Client: The target is a helix-turn-helix transcriptional regulator from Promicromonosporaceae.

Target sequence: MALRFRNIDVSPDDPVETWGVDGLATAIERGYLVHWRRIARAVETAPDGPVSRDLEEALAIVEPDSAAASLLRDVLHDAGSGERLRVARLVRRAVRRSGVTAAQFADEAGTSASRLSTYASGKVVPSATTLLRIEDTGERLAARTPLAAGAWAVGET

Starting minibinder: MMSIDELLERLERAGSGEELRRVVEEYAADADEEPIKALLLALLLYGDEFEEEEEDEEDDEYSEEYEEVYDELFDSLFDLLERRRRRRRR

A model of the two together, with the target as the first chain:
Amino acid sequence: MALRFRNIDVSPDDPVETWGVDGLATAIERGYLVHWRRIARAVETAPDGPVSRDLEEALAIVEPDSAAASLLRDVLHDAGSGERLRVARLVRRAVRRSGVTAAQFADEAGTSASRLSTYASGKVVPSATTLLRIEDTGERLAARTPLAAGAWAVGET
Amino acid sequence: MMSIDELLERLERAGSGEELRRVVEEYAADADEEPIKALLLALLLYGDEFEEEEEDEEDDEYSEEYEEVYDELFDSLFDLLERRRRRRRR
């Protein structure tokens, strides 16, 4: 990486949480995919964390028509979407590992097949208690299911 | 127009970099700025999620190649977005 922060004591090799508003602004204007990916991942991991707050300020001072600024603004706006996709993947994995149908899984988890489908597709994020129930249900049912179920779920044609 | 989820699914099924470019070009041919930005966002975040799922869904012979191709696709779409934004800056 050829990116260098100027006028501050932080480098791009330091944790992104330390870059501050000025480091983030520099990365937006003069950085590359590797820098933007680190910013985006930090925002998705902690949508209300320090990087997200500093990024909001940095976006106010960089050129608004910059494509990098536009993408990172969308990352801030859609921070829940990344969490939604991760949660959806966890739900799909729990059902897959269970070895039972989605309808059976929903019944065991105390929800409906319709609501489970919205969680698995990422349309709706379940509450924390519902997600814990889904994970507990998946582990409980997987303990009853043969060990090869996960490998076969991945290789399904 | 295909959705971003459908696009990502087709990109995962592609067997070569040439097929990946073809799928992206099909998507981008009629796409406005917003769908292109959606694809860029997906590519920006995709690699981290892919690594976390390695234990359950493993495709070893394609994973390194796909990372390079995904970064190349990002750069191509980013250049397209940059060109469109420059034309709108009046």

Consultant: Every structure here is predicted, and every verdict on binding is computed from those structures rather than measured.

Client: What does D56K/F78H/L81Y do to the binder?

Consultant: It is expected to hurt. In the parent sequence, F78 on helix 4 nestles among target W36, A67, A68 and L71, while L81 grazes A67 and loop residue D56 makes no lasting contact. The mutant cannot be placed reliably. Polar histidine may suit that greasy patch poorly, though no replacement is isolated.

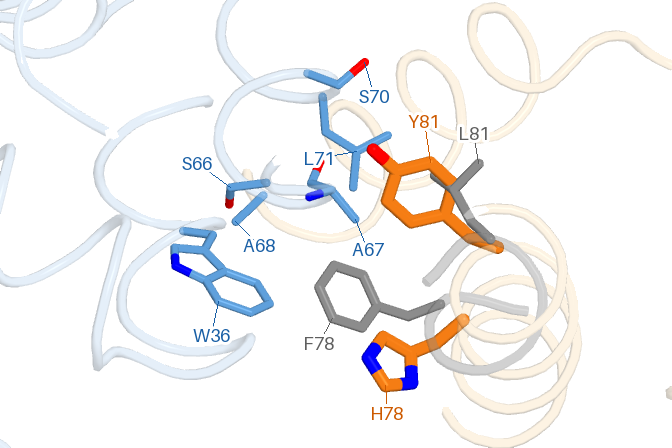
F78H/L81Y overlaid on the parent pose near target W36, A67 and L71, with old side chains gray, new ones orange and target residues blue. Throughout, dashed lines are the polar contacts of just the one model drawn; the text follows the consensus of the predictions, so the two can differ.

Client: And D5E/E53D?

Consultant: No real change is expected. The pose shifts, leaving E5 on helix 1 beside the like-charged target D136, while loop position 53 stays free.

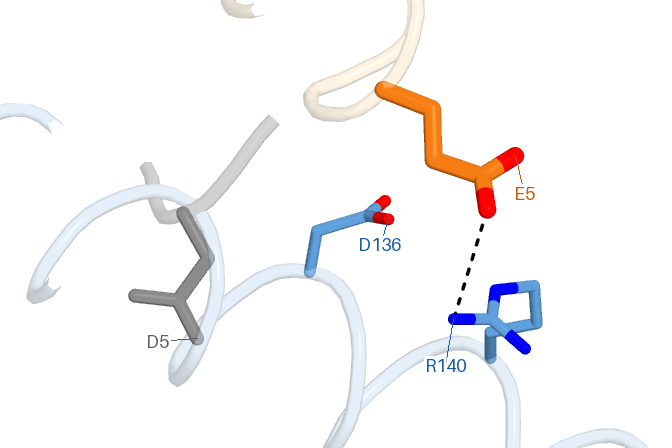
D5E near target D136 and R140.

Client: How about L41F/F78W/R85Q?

Consultant: This is expected to hurt badly, and its placement is uncertain. Binder L41 on helix 3 ordinarily meets target L71, D74 and V75, and binder R85 hydrogen-bonds to target D65's backbone. Larger rings at 41 and 78 may crowd the interface, and glutamine may fall short of that backbone.

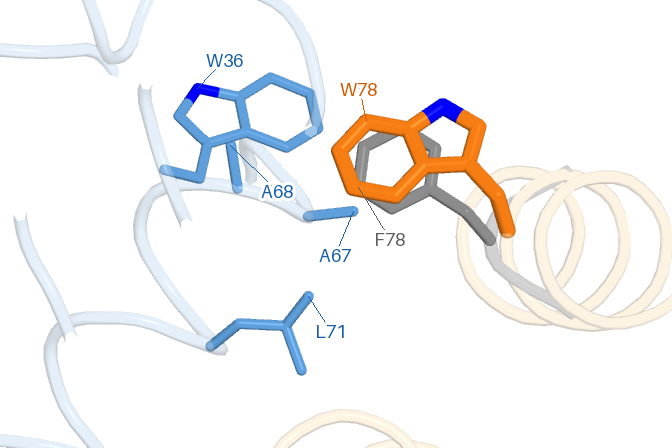
F78W overlaid on the parent pose by target W36, A67, A68 and L71.

Client: What about E53D/F78A?

Consultant: The mutant is expected to hurt, with no dependable pose emerging. Since E53D was tolerated earlier, the likely cause is losing the ring that covers target W36 and its neighbors.

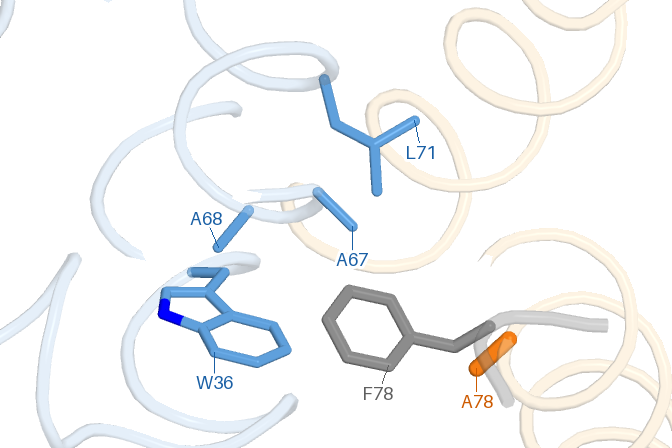
F78A overlaid on the parent pose by target W36, A67, A68 and L71.

Client: And Y46W/L81Y?

Consultant: The pair is expected to help and becomes the parent sequence. Where leucine only grazed target A67, Y81 lies against A67 and L71 and hydrogen-bonds to S70, although binder E82 loses its hold on A67. Position 46 stays unengaged, so the tyrosine probably matters more, this time with F78 intact.

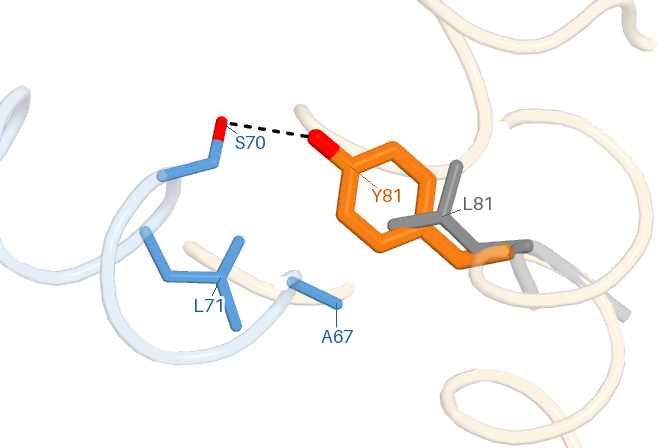
L81Y beside target A67, S70 and L71.

Client: What comes of D5E/W46I/F78A?

Consultant: It is expected to hurt. Positions 5 and 46 make no lasting contact before or after, but A78 merely brushes target A67 and abandons W36, A68 and L71. That again points to the missing ring.

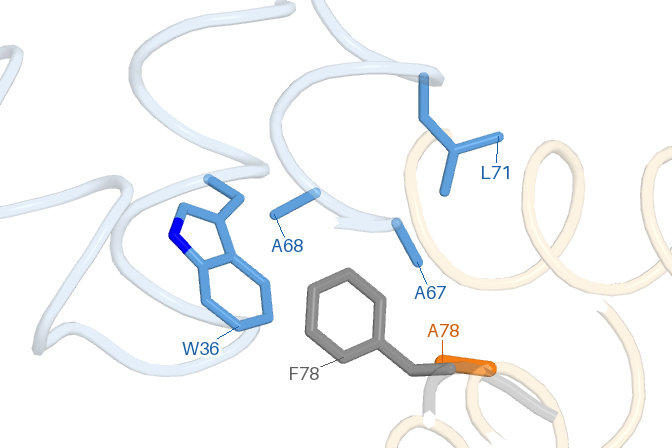
F78A facing target W36, A67, A68 and L71.

Client: And R13L/W46A/E49Q?

Consultant: The prediction stays about level. Binder E49 on helix 3 gives up its salt bridge to target R89, while positions 13 and 46 remain unengaged. Neither that bridge nor the tryptophan seems essential.

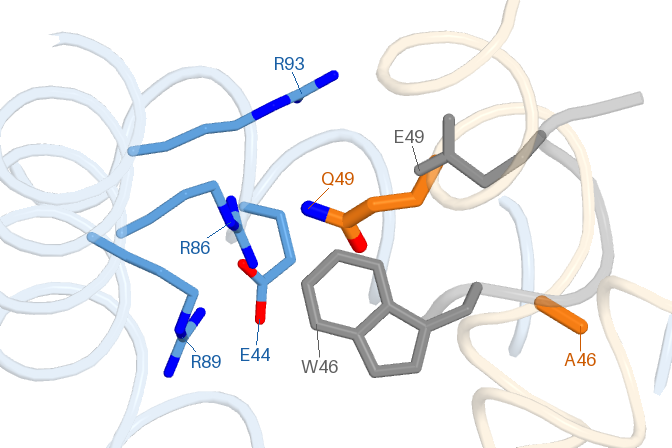
E49Q/W46A near target E44, R86, R89 and R93.

Client: What about R13E/D48E?

Consultant: Little difference is expected. Binder D48 loses its salt bridge to target R41, and the longer glutamate approaches the like-charged target E44. Position 13 stays free. Binder E82 regains target A67, which may compensate.

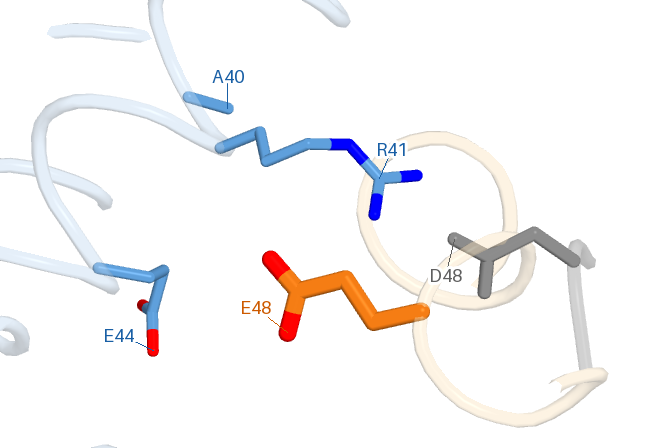
D48E near target A40, R41 and E44.

Client: How does E49Q/F78V/E82I fare?

Consultant: It is expected to hurt. I82 settles against target A67, but V78 hardly reaches that residue and leaves the rest of the patch. Binder Q49 loses the bridge to target R89, a loss tolerated before, so the undersized valine is the likelier cause.

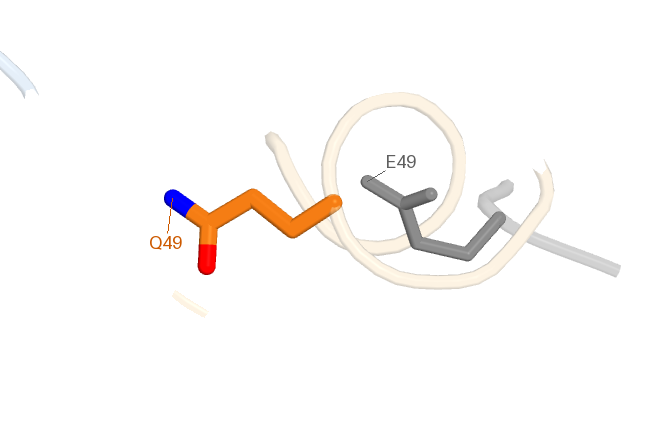
E49Q, with no target residue near enough to draw.

Client: And K37Q/L44Q?

Consultant: Expect this to hurt severely; the prediction finds no trustworthy placement. Both sit on helix 3. Binder K37 normally hydrogen-bonds to target S70 and pairs with D74, while binder L44 rests against target W36, R37 and A40. The glutamines remove a charge and a hydrophobic anchor together, so their shares are unclear.

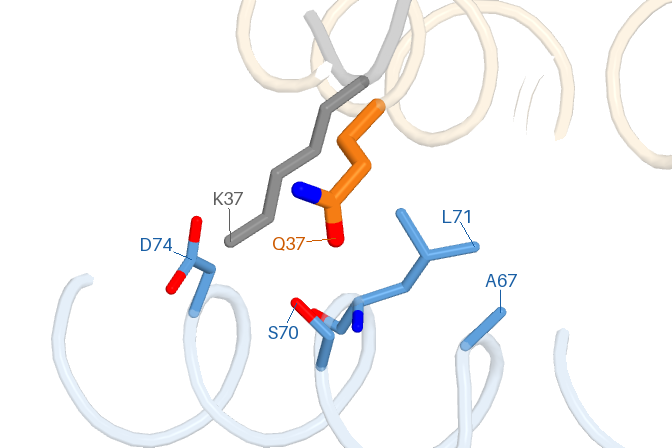
K37Q overlaid on the parent pose by target A67, S70, L71 and D74.

Client: What about L45Y/E49L?

Consultant: The expected effect is neutral. Binder Y45 hydrogen-bonds to target E44, which leucine only skimmed, while L49 forfeits the bridge to target R89. The parent sequence stays.

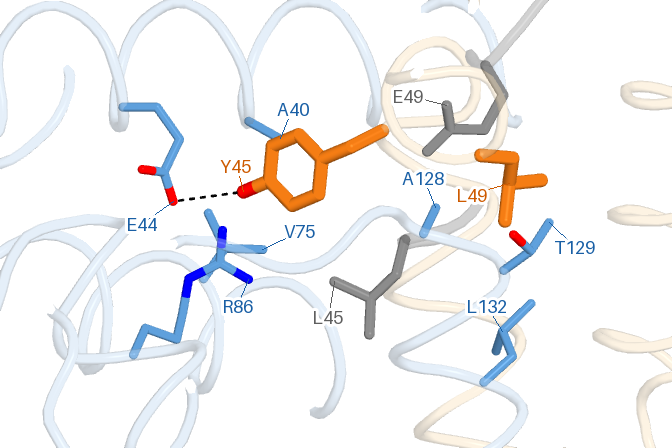
L45Y/E49L near target A40, E44, V75 and R86.

Client: And L8I/E12W/W46I?

Consultant: This mutant is expected to help and takes over as the parent sequence. Helix 1 now engages another surface: W12 lies among target R92, V95, A102, L116, S117 and A120, and I8 meets target S121, where their predecessors held nothing. Binder D5 pairs with target R84, and binder E9 reaches target S117 and S121. I46 just brushes target R92. Burying the large ring plausibly drives the gain, though it is not isolated.

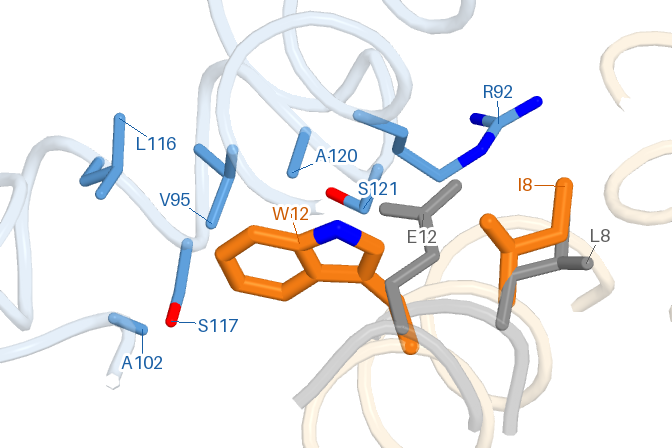
E12W/L8I among target R92, V95, A102, S117, A120 and S121.

Client: What happens with W12R/R89G?

Consultant: It is expected to hurt. R12 leaves the tryptophan's site, and binder I8 and E9 lose target contacts too, suggesting that W12 anchors helix 1. Glycine at binder position 89 also removes a salt bridge to target D65, so both replacements may contribute.

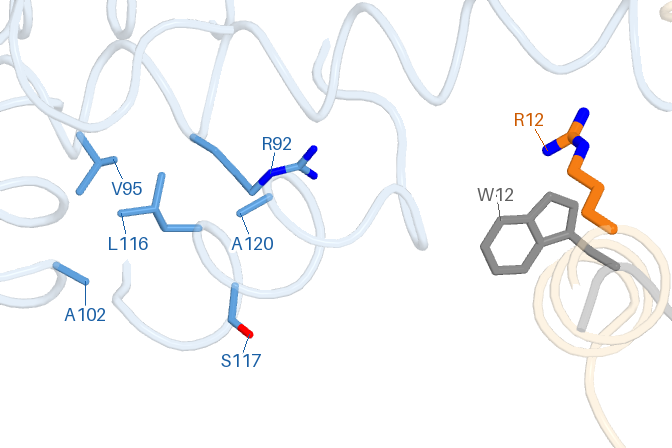
W12R near target R92, V95, A102 and A120.

Client: And D5T/I46E/D48E?

Consultant: These are expected to hurt. T5 trades the bridge to target R84 for contact with target A102, and binder I8 and E9 slip off target S121. E46 gains a bridge to target R92, while E48 keeps one to target R89 but nears target E44. Since D48E was tolerated earlier, loosening helix 1 may be the main cost.

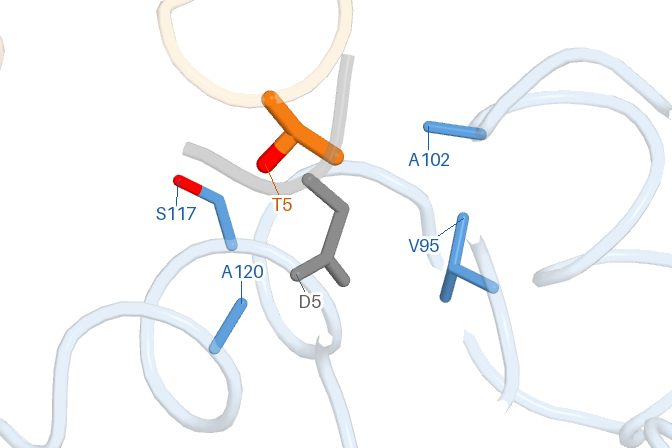
D5T near target V95, A102, S117 and A120.

Client: How about G47K/F50L/E82N?

Consultant: This too is expected to hurt. Binder K47 puts a positive charge against target R37, probably causing repulsion, and loop residue 50 moves from R37 to target R96. Position 82 still only skims target A67. Helix 1 also loses contacts, which these distant replacements do not readily explain.

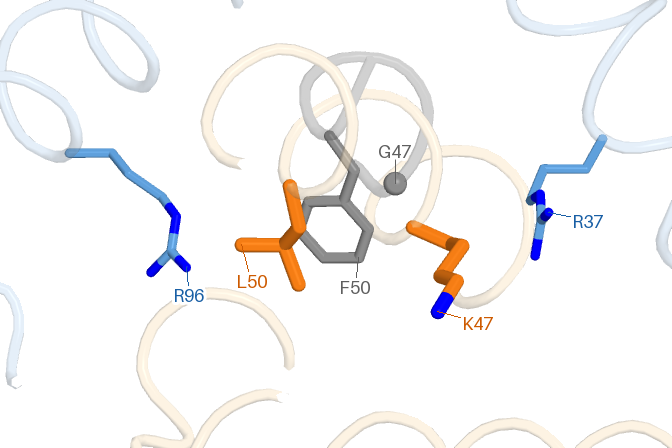
G47K/F50L beside target R37 and R96.

Client: And D5E/R13E/E54F?

Consultant: The combination is expected to help and is carried forward. E5 keeps the bridge to target R84 and the contact with K123, and adds target S121 and G122. E13 hydrogen-bonds to target S117, which arginine only brushed. Loop position 54 stays free. D5E and R13E each appeared in neutral mutants earlier, so they may pay off only once helix 1 is seated.

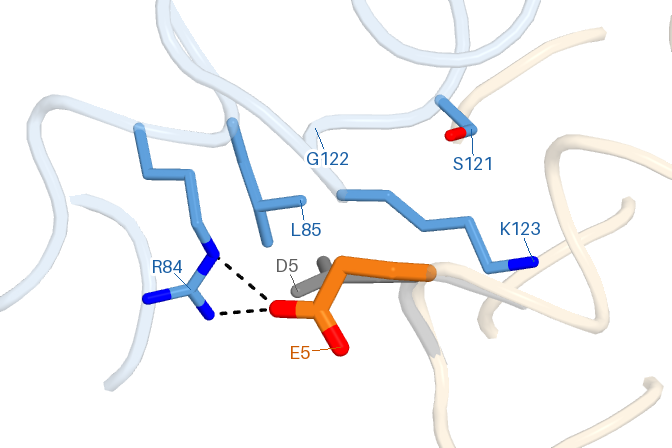
D5E beside target R84, L85, S121, G122 and K123.

Client: Which design is best overall?

Consultant: That last mutant, predicted to bind far better than the start, with a confidently modelled interface. It carries D5E/L8I/E12W/R13E/Y46I/E54F/L81Y.

Final sequence: MMSIEELIERLWEAGSGEELRRVVEEYAADADEEPIKALLLALLLIGDEFEEEFEDEEDDEYSEEYEEVYDELFDSLFDLYERRRRRRRR

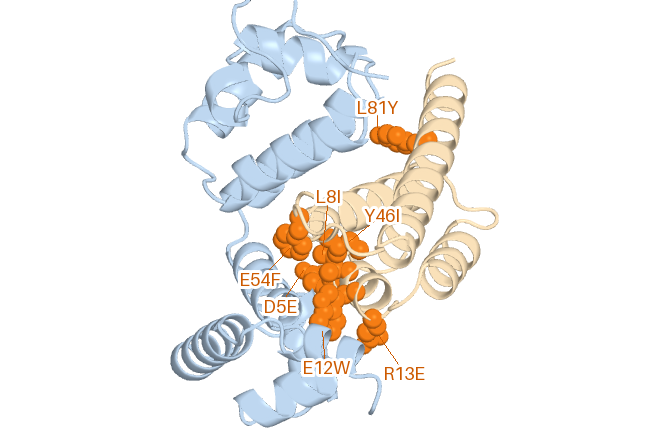
The final complex, target pale blue and binder pale orange, with side chains that differ from the start as orange spheres.

Client: So what does this target want?

Consultant: The predictions favor covering two surfaces. Around target W36, A67 and L71, they favor binder F78 alongside hydrophobic L40, L41, L44 and F74. Polar partners line the edge: binder Y81 for target S70, binder K37 for target D74, binder D71 for target R37, and binder R85 and R89 for target D65. Around target V95, A102 and A120, they favor a large aromatic at binder position 12, flanked by I8 and by glutamates at 5, 9 and 13 that reach target R84, K123 and S117.

Binder positions 46 and 49 appear more forgiving. The predictions argue against replacing F78 or W12, against glutamines at both 37 and 44, and against a positive charge beside target R37, although each of those warnings comes from mutants with several replacements.